# Mutating a nanobody against a Rhizobiaceae core-binding domain protein

The target is a core-binding (CB) domain-containing protein from Rhizobiaceae.

Target sequence: MTLGELADRYRLELQDESVGVRKSWEEMFRYTFRHYSAETELNSFDLDALSDRMLSADMNPRIVEGYTKRWLDLLEWARST

Starting nanobody, numbered sequentially along the chain: QVQLVESGGGLVQAGGSLRLSCAASGRTTFYVTMGWYRQAPGKQRELVAAILRGVPAKYGDSVKGRFTISRGNAKNTVYLQMNSLSVEDTAVYYCAWGISIYVIPTDEESYDYWGQGTQVTVSS

Folding the sequences together gives this model.
């Protein structure tokens, strides 16, 4: 499974969420796919490297926390389904 | 949804020792604070200890010098070594997990996932 395929599957799970929730997930996906190919295999995705990139770019730490948490939640969702 | 599995609680005589363990499910990251809170009957839940990579461990005042928090070889497991236990340490101990950058949080709202709790009972 690729990151792009995982993101597409999770978008289906988000259909019934508020616009704000859906937008917050899309912002994270947009940022991630600016730096990683959507064809990246899930097993080779390095979330610590993504988080380190955000911190090196002086991103707001609360945004870094939010994106990191959402990715961990998504990865756990993928493992359990 | 990270799941936390606690173990190591039980009954121990005063002056004794226990070691609690907490394992988080799935993948993790360097930017996780894990720690322990406890709640005795009729008291507010209080921080016992918390650990974040690259930051000095944080301890509640009543446990400093007696308890030690450590991280296991895998980054998803933490341990609490509890020495010199007294009856005042009797409580339900909860593992807590949250994403943190630079600072170990002390407020409960900063922790996203909690264990079910494990009972520690210290008898005289």

All structures and binding outcomes here are computed, and none has been measured.

## Round 1: Ile99→Ser

When Ile99→Ser is introduced into the nanobody, the predicted complex is much weaker. Ile99, in the CDR3 loop, rests against the target's Glu65, Thr68 and Lys69. The serine variant cannot be placed reliably, plausibly because a small polar group cannot cover the carbon-rich parts of those side chains. The starting design remains the baseline.

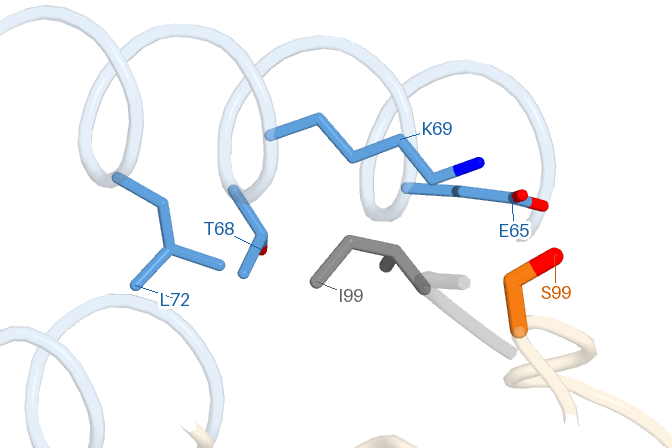
Ile99→Ser near target Glu65, Thr68, Lys69 and Leu72, with the old side chain gray, the new one orange and target residues blue. These views use one predicted model apiece and draw its polar contacts as dashes; some don't hold up in repeat predictions, and the text doesn't count them.

## Round 2: Ile101→Pro

If the binder is edited by Ile101→Pro, it is expected to bind far less strongly. This CDR3 isoleucine touches the target's Leu55, Pro61 and Glu65, and its backbone hydrogen-bonds to Glu65. Proline has no backbone NH to donate, which may be one reason no dependable binding arrangement emerges.

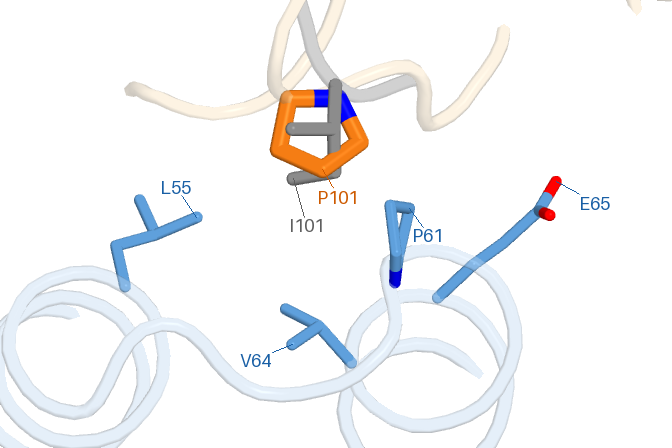
Ile101→Pro beside target Leu55, Pro61, Val64 and Glu65.

## Round 3: Ile101→Tyr

With Ile101→Tyr, the modelled complex seems much more loosely bound. Tyrosine keeps the backbone NH, yet its placement is also uncertain, so the side chain itself appears to matter. The ring may be too bulky for isoleucine's spot between target Leu55 and Glu65.

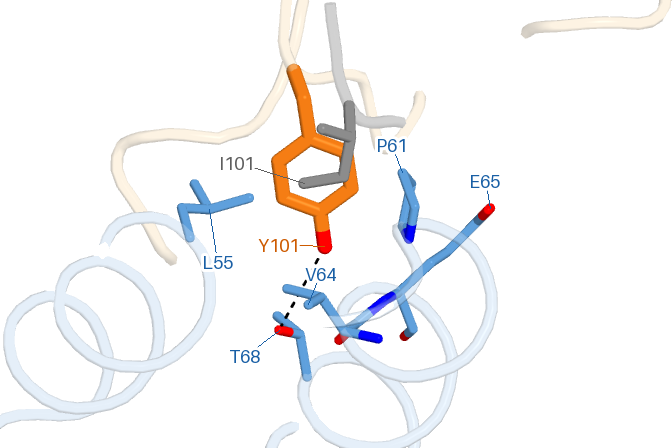
Ile101→Tyr with target Leu55, Pro61, Val64, Glu65 and Thr68.

## Round 4: Ile99→Gly

My guess from the prediction is that Ile99→Gly greatly weakens binding. Glycine leaves no side chain to lie against target Glu65, Thr68 and Lys69, and the variant finds no convincing fit. As with serine, lost nonpolar bulk is a likely cause.

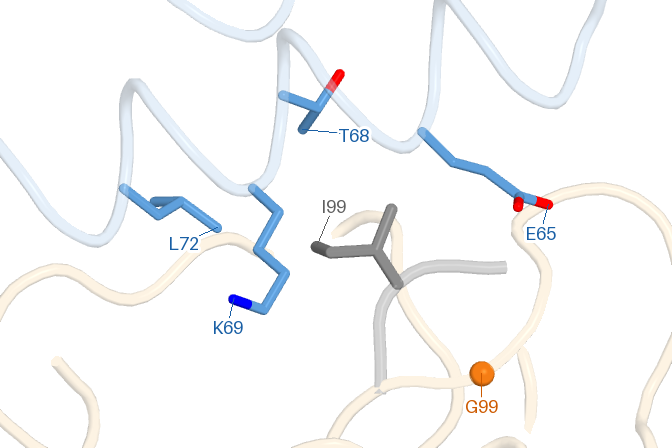
Ile99→Gly laid onto the baseline's pose, near target Glu65, Thr68, Lys69 and Leu72.

## Round 5: Tyr31→Phe

The predicted grip of the Tyr31→Phe variant loosens. Tyr31, in CDR1, leans on target Ser51 and Leu55 and hydrogen-bonds to Asp52. Phenylalanine's contacts are uncertain, but it lacks the hydroxyl, suggesting that a ring here benefits from a polar anchor.

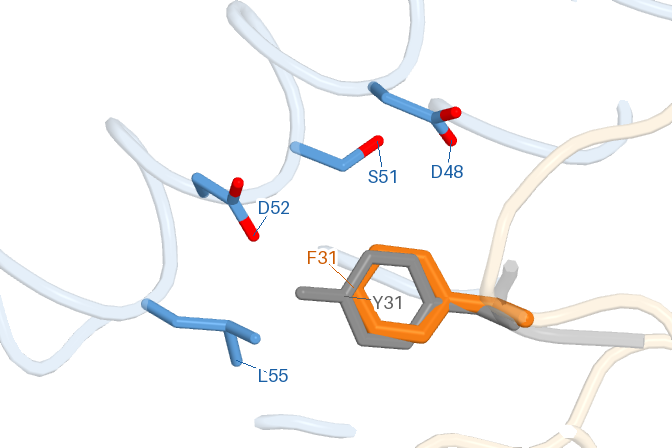
Tyr31→Phe beside target Asp48, Ser51, Asp52 and Leu55.

## Round 6: Ile101→Asn

The Ile101→Asn variant shows far poorer predicted binding. Asparagine is close to isoleucine in size, but its amide is probably a poor partner for the target's nonpolar Leu55 and Pro61. There is no trustworthy structure of the variant to confirm this.

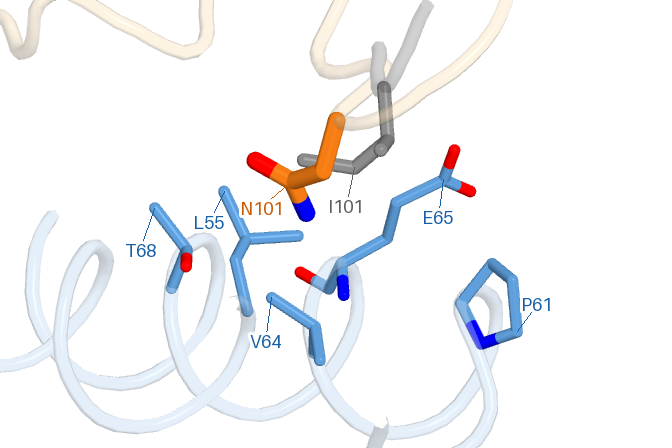
Ile101→Asn among target Leu55, Pro61, Val64, Glu65 and Thr68.

## Round 7: Ile99→Leu and Tyr102→Arg

When Ile99→Leu and Tyr102→Arg enter CDR3 together, the computed complex is weaker. Leucine changes the branching of the side chain facing target Glu65, Thr68 and Lys69, while arginine adds a charge where Tyr102 only grazes Leu55 and Pro61. The new contacts are unresolved, and neither mutation can be blamed alone.

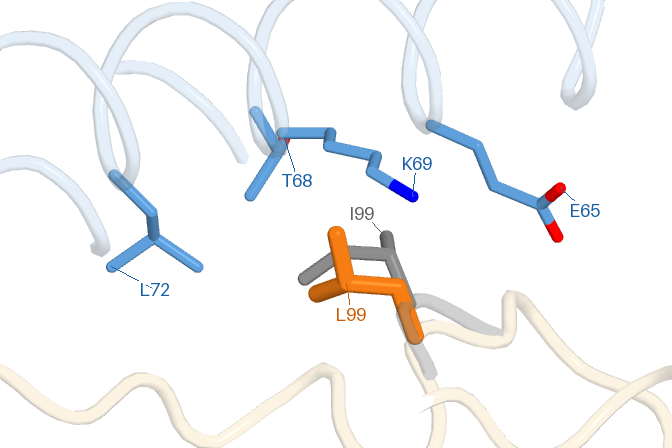
Ile99→Leu near target Glu65, Thr68, Lys69 and Leu72.

## Round 8: Gly26→Lys

If the binder carries Gly26→Lys, it is predicted to bind less strongly. Gly26 in CDR1 just brushes target Glu76 and Arg79, and the lysine has no clear placement, so contacts do not explain the loss. The loop may depend on glycine's backbone freedom.

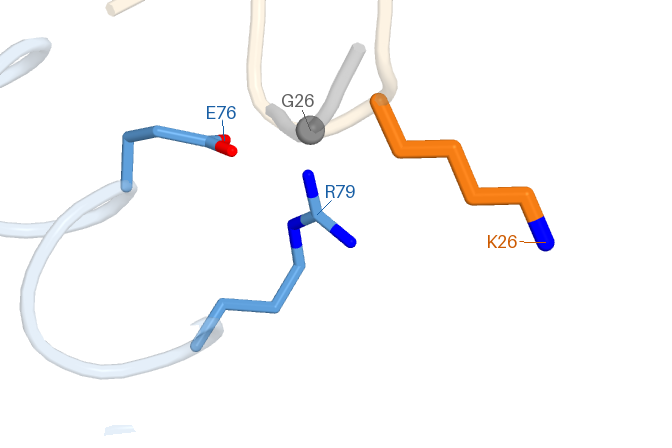
Gly26→Lys beside target Glu76 and Arg79.

## Round 9: Tyr31→Met

With Tyr31→Met, the modelled complex seems more tightly bound. The flexible, nonpolar methionine leaves tyrosine's site and reaches target Val64, Glu65 and Thr68, while the binder's Phe30 takes over the vacated Ser51, Asp52 and Leu55.

This wider coverage apparently outweighs the losses, which include binder Thr29's contact with target Leu72 and binder Ile101's backbone hydrogen bond to Glu65. The variant becomes the baseline.

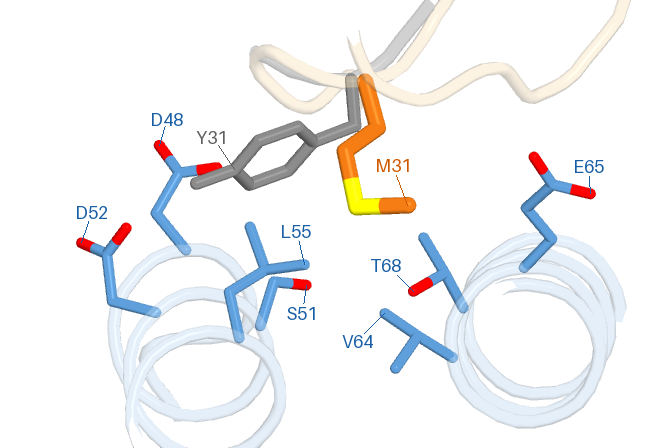
Tyr31→Met with target Ser51, Asp52, Leu55, Val64, Glu65 and Thr68.

## Round 10: Asp112→Glu

Going by the prediction, I expect Asp112→Glu to weaken binding sharply. Asp112 in CDR3 sits against target Lys69. Glutamate keeps the charge and adds one carbon, yet the complex becomes ill-defined, which suggests that side-chain length matters here.

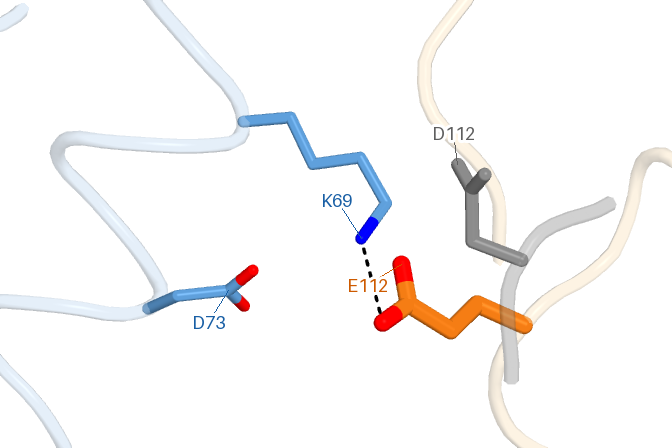
Asp112→Glu near target Lys69 and Asp73.

## Round 11: Thr29→Ser

The computed grip of the Thr29→Ser variant tightens. This CDR1 position keeps its hydrogen bond to target Asp48 and regains contact with Leu72, perhaps because shedding a methyl group lets the loop settle closer. Although binder Ile99 and Tyr113 lose their packing against target Thr68 and Asp73, respectively, Ser29 joins Met31 in the baseline.

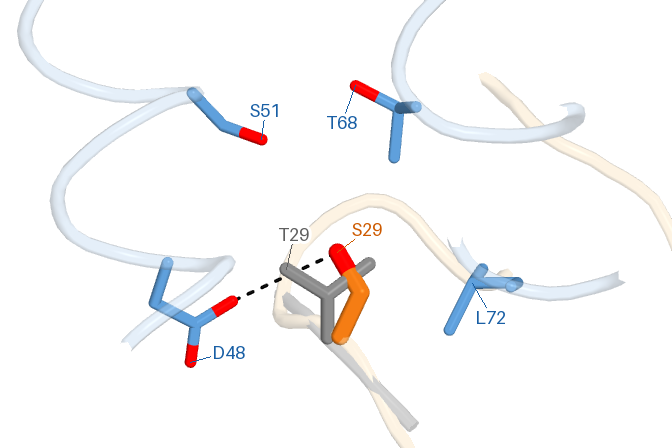
Thr29→Ser among target Asp48, Ser51, Thr68 and Leu72.

## Round 12: Trp97→Leu and Ile101→Asn

The variant with Trp97→Leu and Ile101→Asn shows much poorer predicted binding. In the baseline's CDR3, Trp97 covers target Leu72, and Ile101 meets Leu55, Pro61, Val64 and Glu65. The variant has no reliable fit. Asn101 was already damaging alone, so the cost of shrinking Trp97 is unknown.

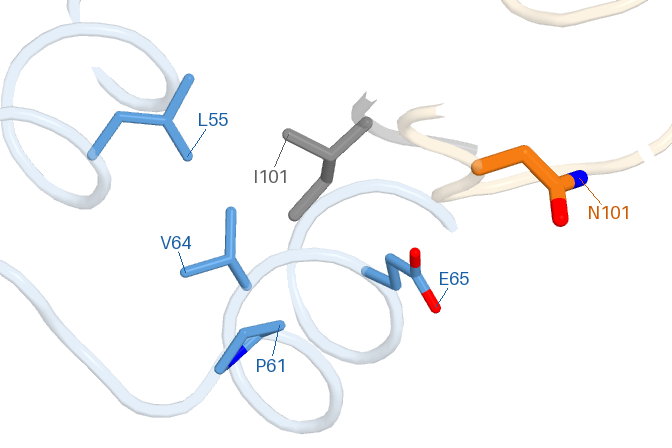
Ile101→Asn laid onto the baseline's pose, near target Leu55, Pro61, Val64 and Glu65.

## Round 13: Phe30→Lys and Met31→Tyr

When Phe30→Lys and Met31→Tyr are introduced, the predicted complex is tighter. Lys30 keeps phenylalanine's backbone hydrogen bond and packing with target Asp48 and forms a salt bridge to Asp52. The restored Tyr31 gives up methionine's patch, reclaims Ser51 and Leu55, and hydrogen-bonds to Asp52.

Elsewhere, the binder's framework Val2 gains contact with target Leu72 and a backbone hydrogen bond to Asp73. Binder Trp97 reaches Lys69, while Ile101 loses Val64. A positive charge plausibly suits this acidic stretch of the target, but the two mutations share the credit, and both enter the baseline.

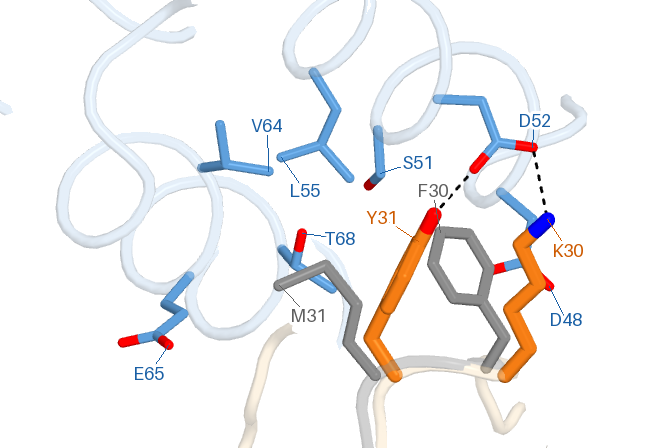
Phe30→Lys and Met31→Tyr with target Asp48, Ser51, Asp52, Leu55, Val64, Glu65 and Thr68.

## Round 14: Tyr31→Phe and Ile99→Gly

If edited by Tyr31→Phe and Ile99→Gly, the binder is expected to hold the target far less strongly. The pair removes both the hydroxyl that bonds to target Asp52 and the side chain lying on Glu65, Thr68 and Lys69. No credible arrangement results, consistent with each mutation's earlier cost.

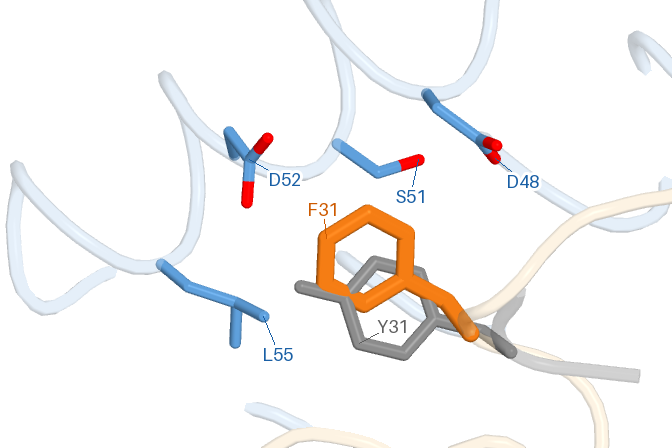
Tyr31→Phe near target Asp48, Ser51, Asp52 and Leu55.

## Round 15: Tyr31→Phe

With Tyr31→Phe alone on this baseline, the modelled complex seems more loosely bound. The ring keeps target Ser51 and Leu55 and adds Val64 and Thr68, but the hydrogen bond to Asp52 disappears. Binder Ser29 also loses its bond to Asp48, and Val2 lets go of Leu72 and Asp73. The extra packing apparently cannot repay these losses.

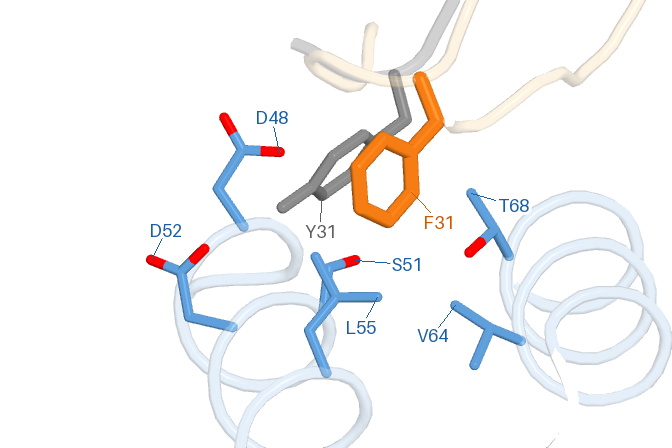
Tyr31→Phe among target Asp48, Ser51, Asp52, Leu55, Val64 and Thr68.

## Round 16: Arg27→Asn

My reading of the prediction is that Arg27→Asn greatly weakens binding. Arg27 in CDR1 hydrogen-bonds to the backbone of target Leu42 and Phe45 and lies against Leu75. Asparagine, probably too short to span that distance, makes no lasting contact. The binder's Val2 contacts vanish too, as does Trp97's hold on target Lys69.

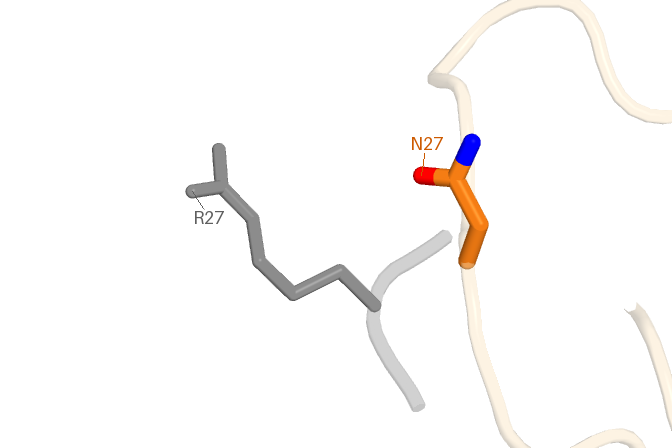
Arg27→Asn with the old binder laid onto the new pose and no target residue close enough to draw.

## Round 17: Ser29→Asn

The predicted grip of the Ser29→Asn variant neither tightens nor loosens appreciably. Asparagine preserves serine's contacts with target Asp48 and Leu72, adds a hydrogen bond to Ser51 and touches Thr68. The contacts do not explain why this brings no gain. The baseline keeps Ser29.

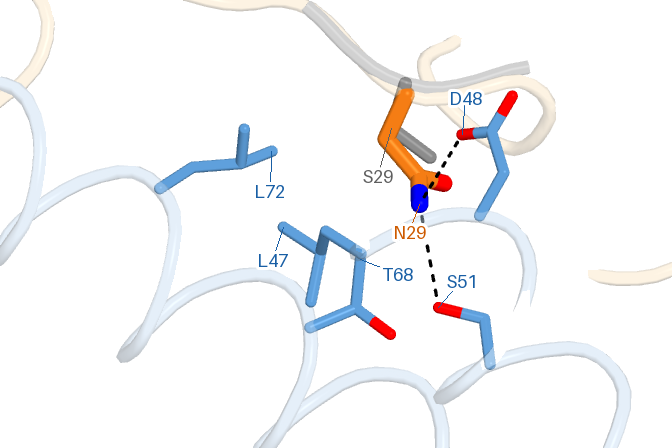
Ser29→Asn beside target Leu47, Asp48, Ser51, Thr68 and Leu72.

## Round 18: Ser29→Met and Ile101→Asn

The variant with Ser29→Met and Ile101→Asn shows far poorer computed binding. Methionine lacks serine's hydroxyl for bonding to target Asp48, and asparagine again replaces the nonpolar partner of Leu55. The new geometry is uncertain, and Asn101 could account for the drop by itself.

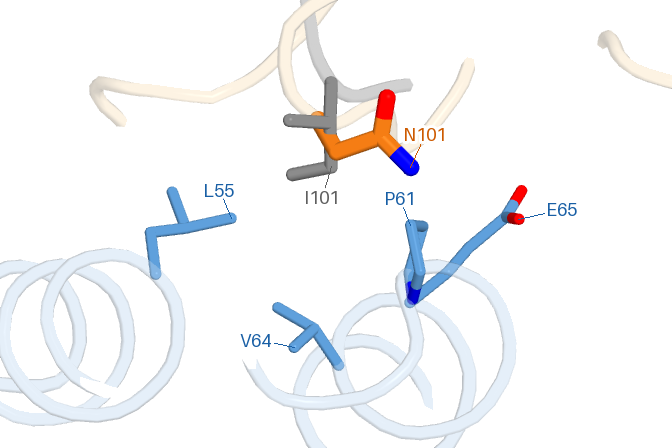
Ile101→Asn near target Leu55, Pro61, Val64 and Glu65.

## Round 19: Ser29→His and Tyr31→Asn

When Ser29→His and Tyr31→Asn are combined, the predicted complex is much weaker. Histidine may crowd serine's site by target Asp48 and Leu72, while asparagine lacks the ring that covers Ser51 and Leu55. The variant cannot be positioned reliably, and the two effects cannot be separated.

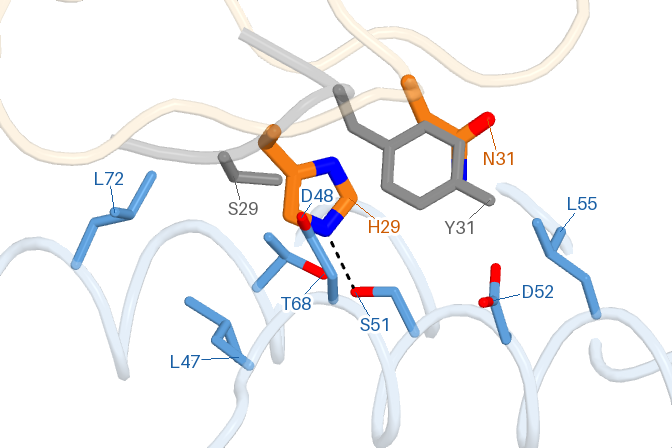
Ser29→His and Tyr31→Asn with target Asp48, Ser51, Asp52, Leu55, Thr68 and Leu72.

## The final design

The best design overall is the baseline from round 13, predicted to bind far better than the start, with a confidently modelled interface. Because position 31 returns to tyrosine, it differs from the start only by Thr29→Ser and Phe30→Lys.

Final sequence: QVQLVESGGGLVQAGGSLRLSCAASGRTSKYVTMGWYRQAPGKQRELVAAILRGVPAKYGDSVKGRFTISRGNAKNTVYLQMNSLSVEDTAVYYCAWGISIYVIPTDEESYDYWGQGTQVTVSS

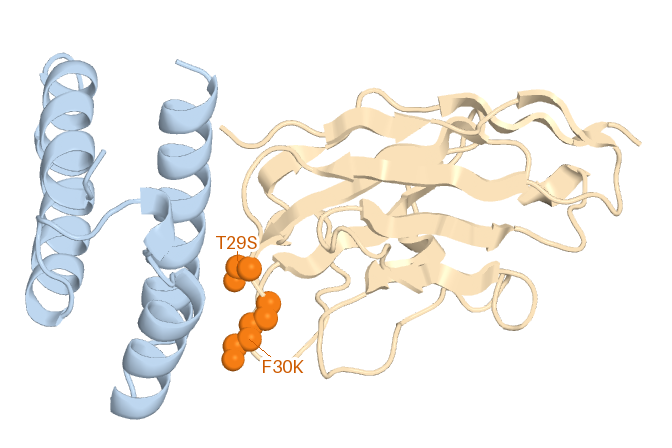
The whole final complex, with the target pale blue, the binder pale orange and the changed side chains, Ser29 and Lys30, as orange spheres.

## What this target wants from a binder

The predictions favor a binder that meets this mostly helical site with polar anchors from CDR1 and nonpolar packing from CDR3.

In CDR1, they favor a long arginine at 27 to reach the target's backbone at Leu42 and Phe45, and a compact hydrogen-bonding residue at 29, serine or asparagine, for Asp48. Lysine at 30 with tyrosine at 31 is the best pairing tried around target Asp52, although methionine at 31 is favored over tyrosine when 30 is phenylalanine.

In CDR3, they favor isoleucine at both 99 and 101, against target Leu55, Glu65, Thr68 and Lys69, and the short aspartate at 112 beside Lys69. The binder's Trp97, Tyr113 and framework Val2 add contacts around target Lys69, Leu72 and Asp73, though none is tested alone.

The predictions argue most strongly against shrinking Ile99, putting proline, tyrosine or asparagine at 101, shortening Arg27 and lengthening Asp112. Lysine at 26 and phenylalanine at 31 carry smaller but clear predicted costs.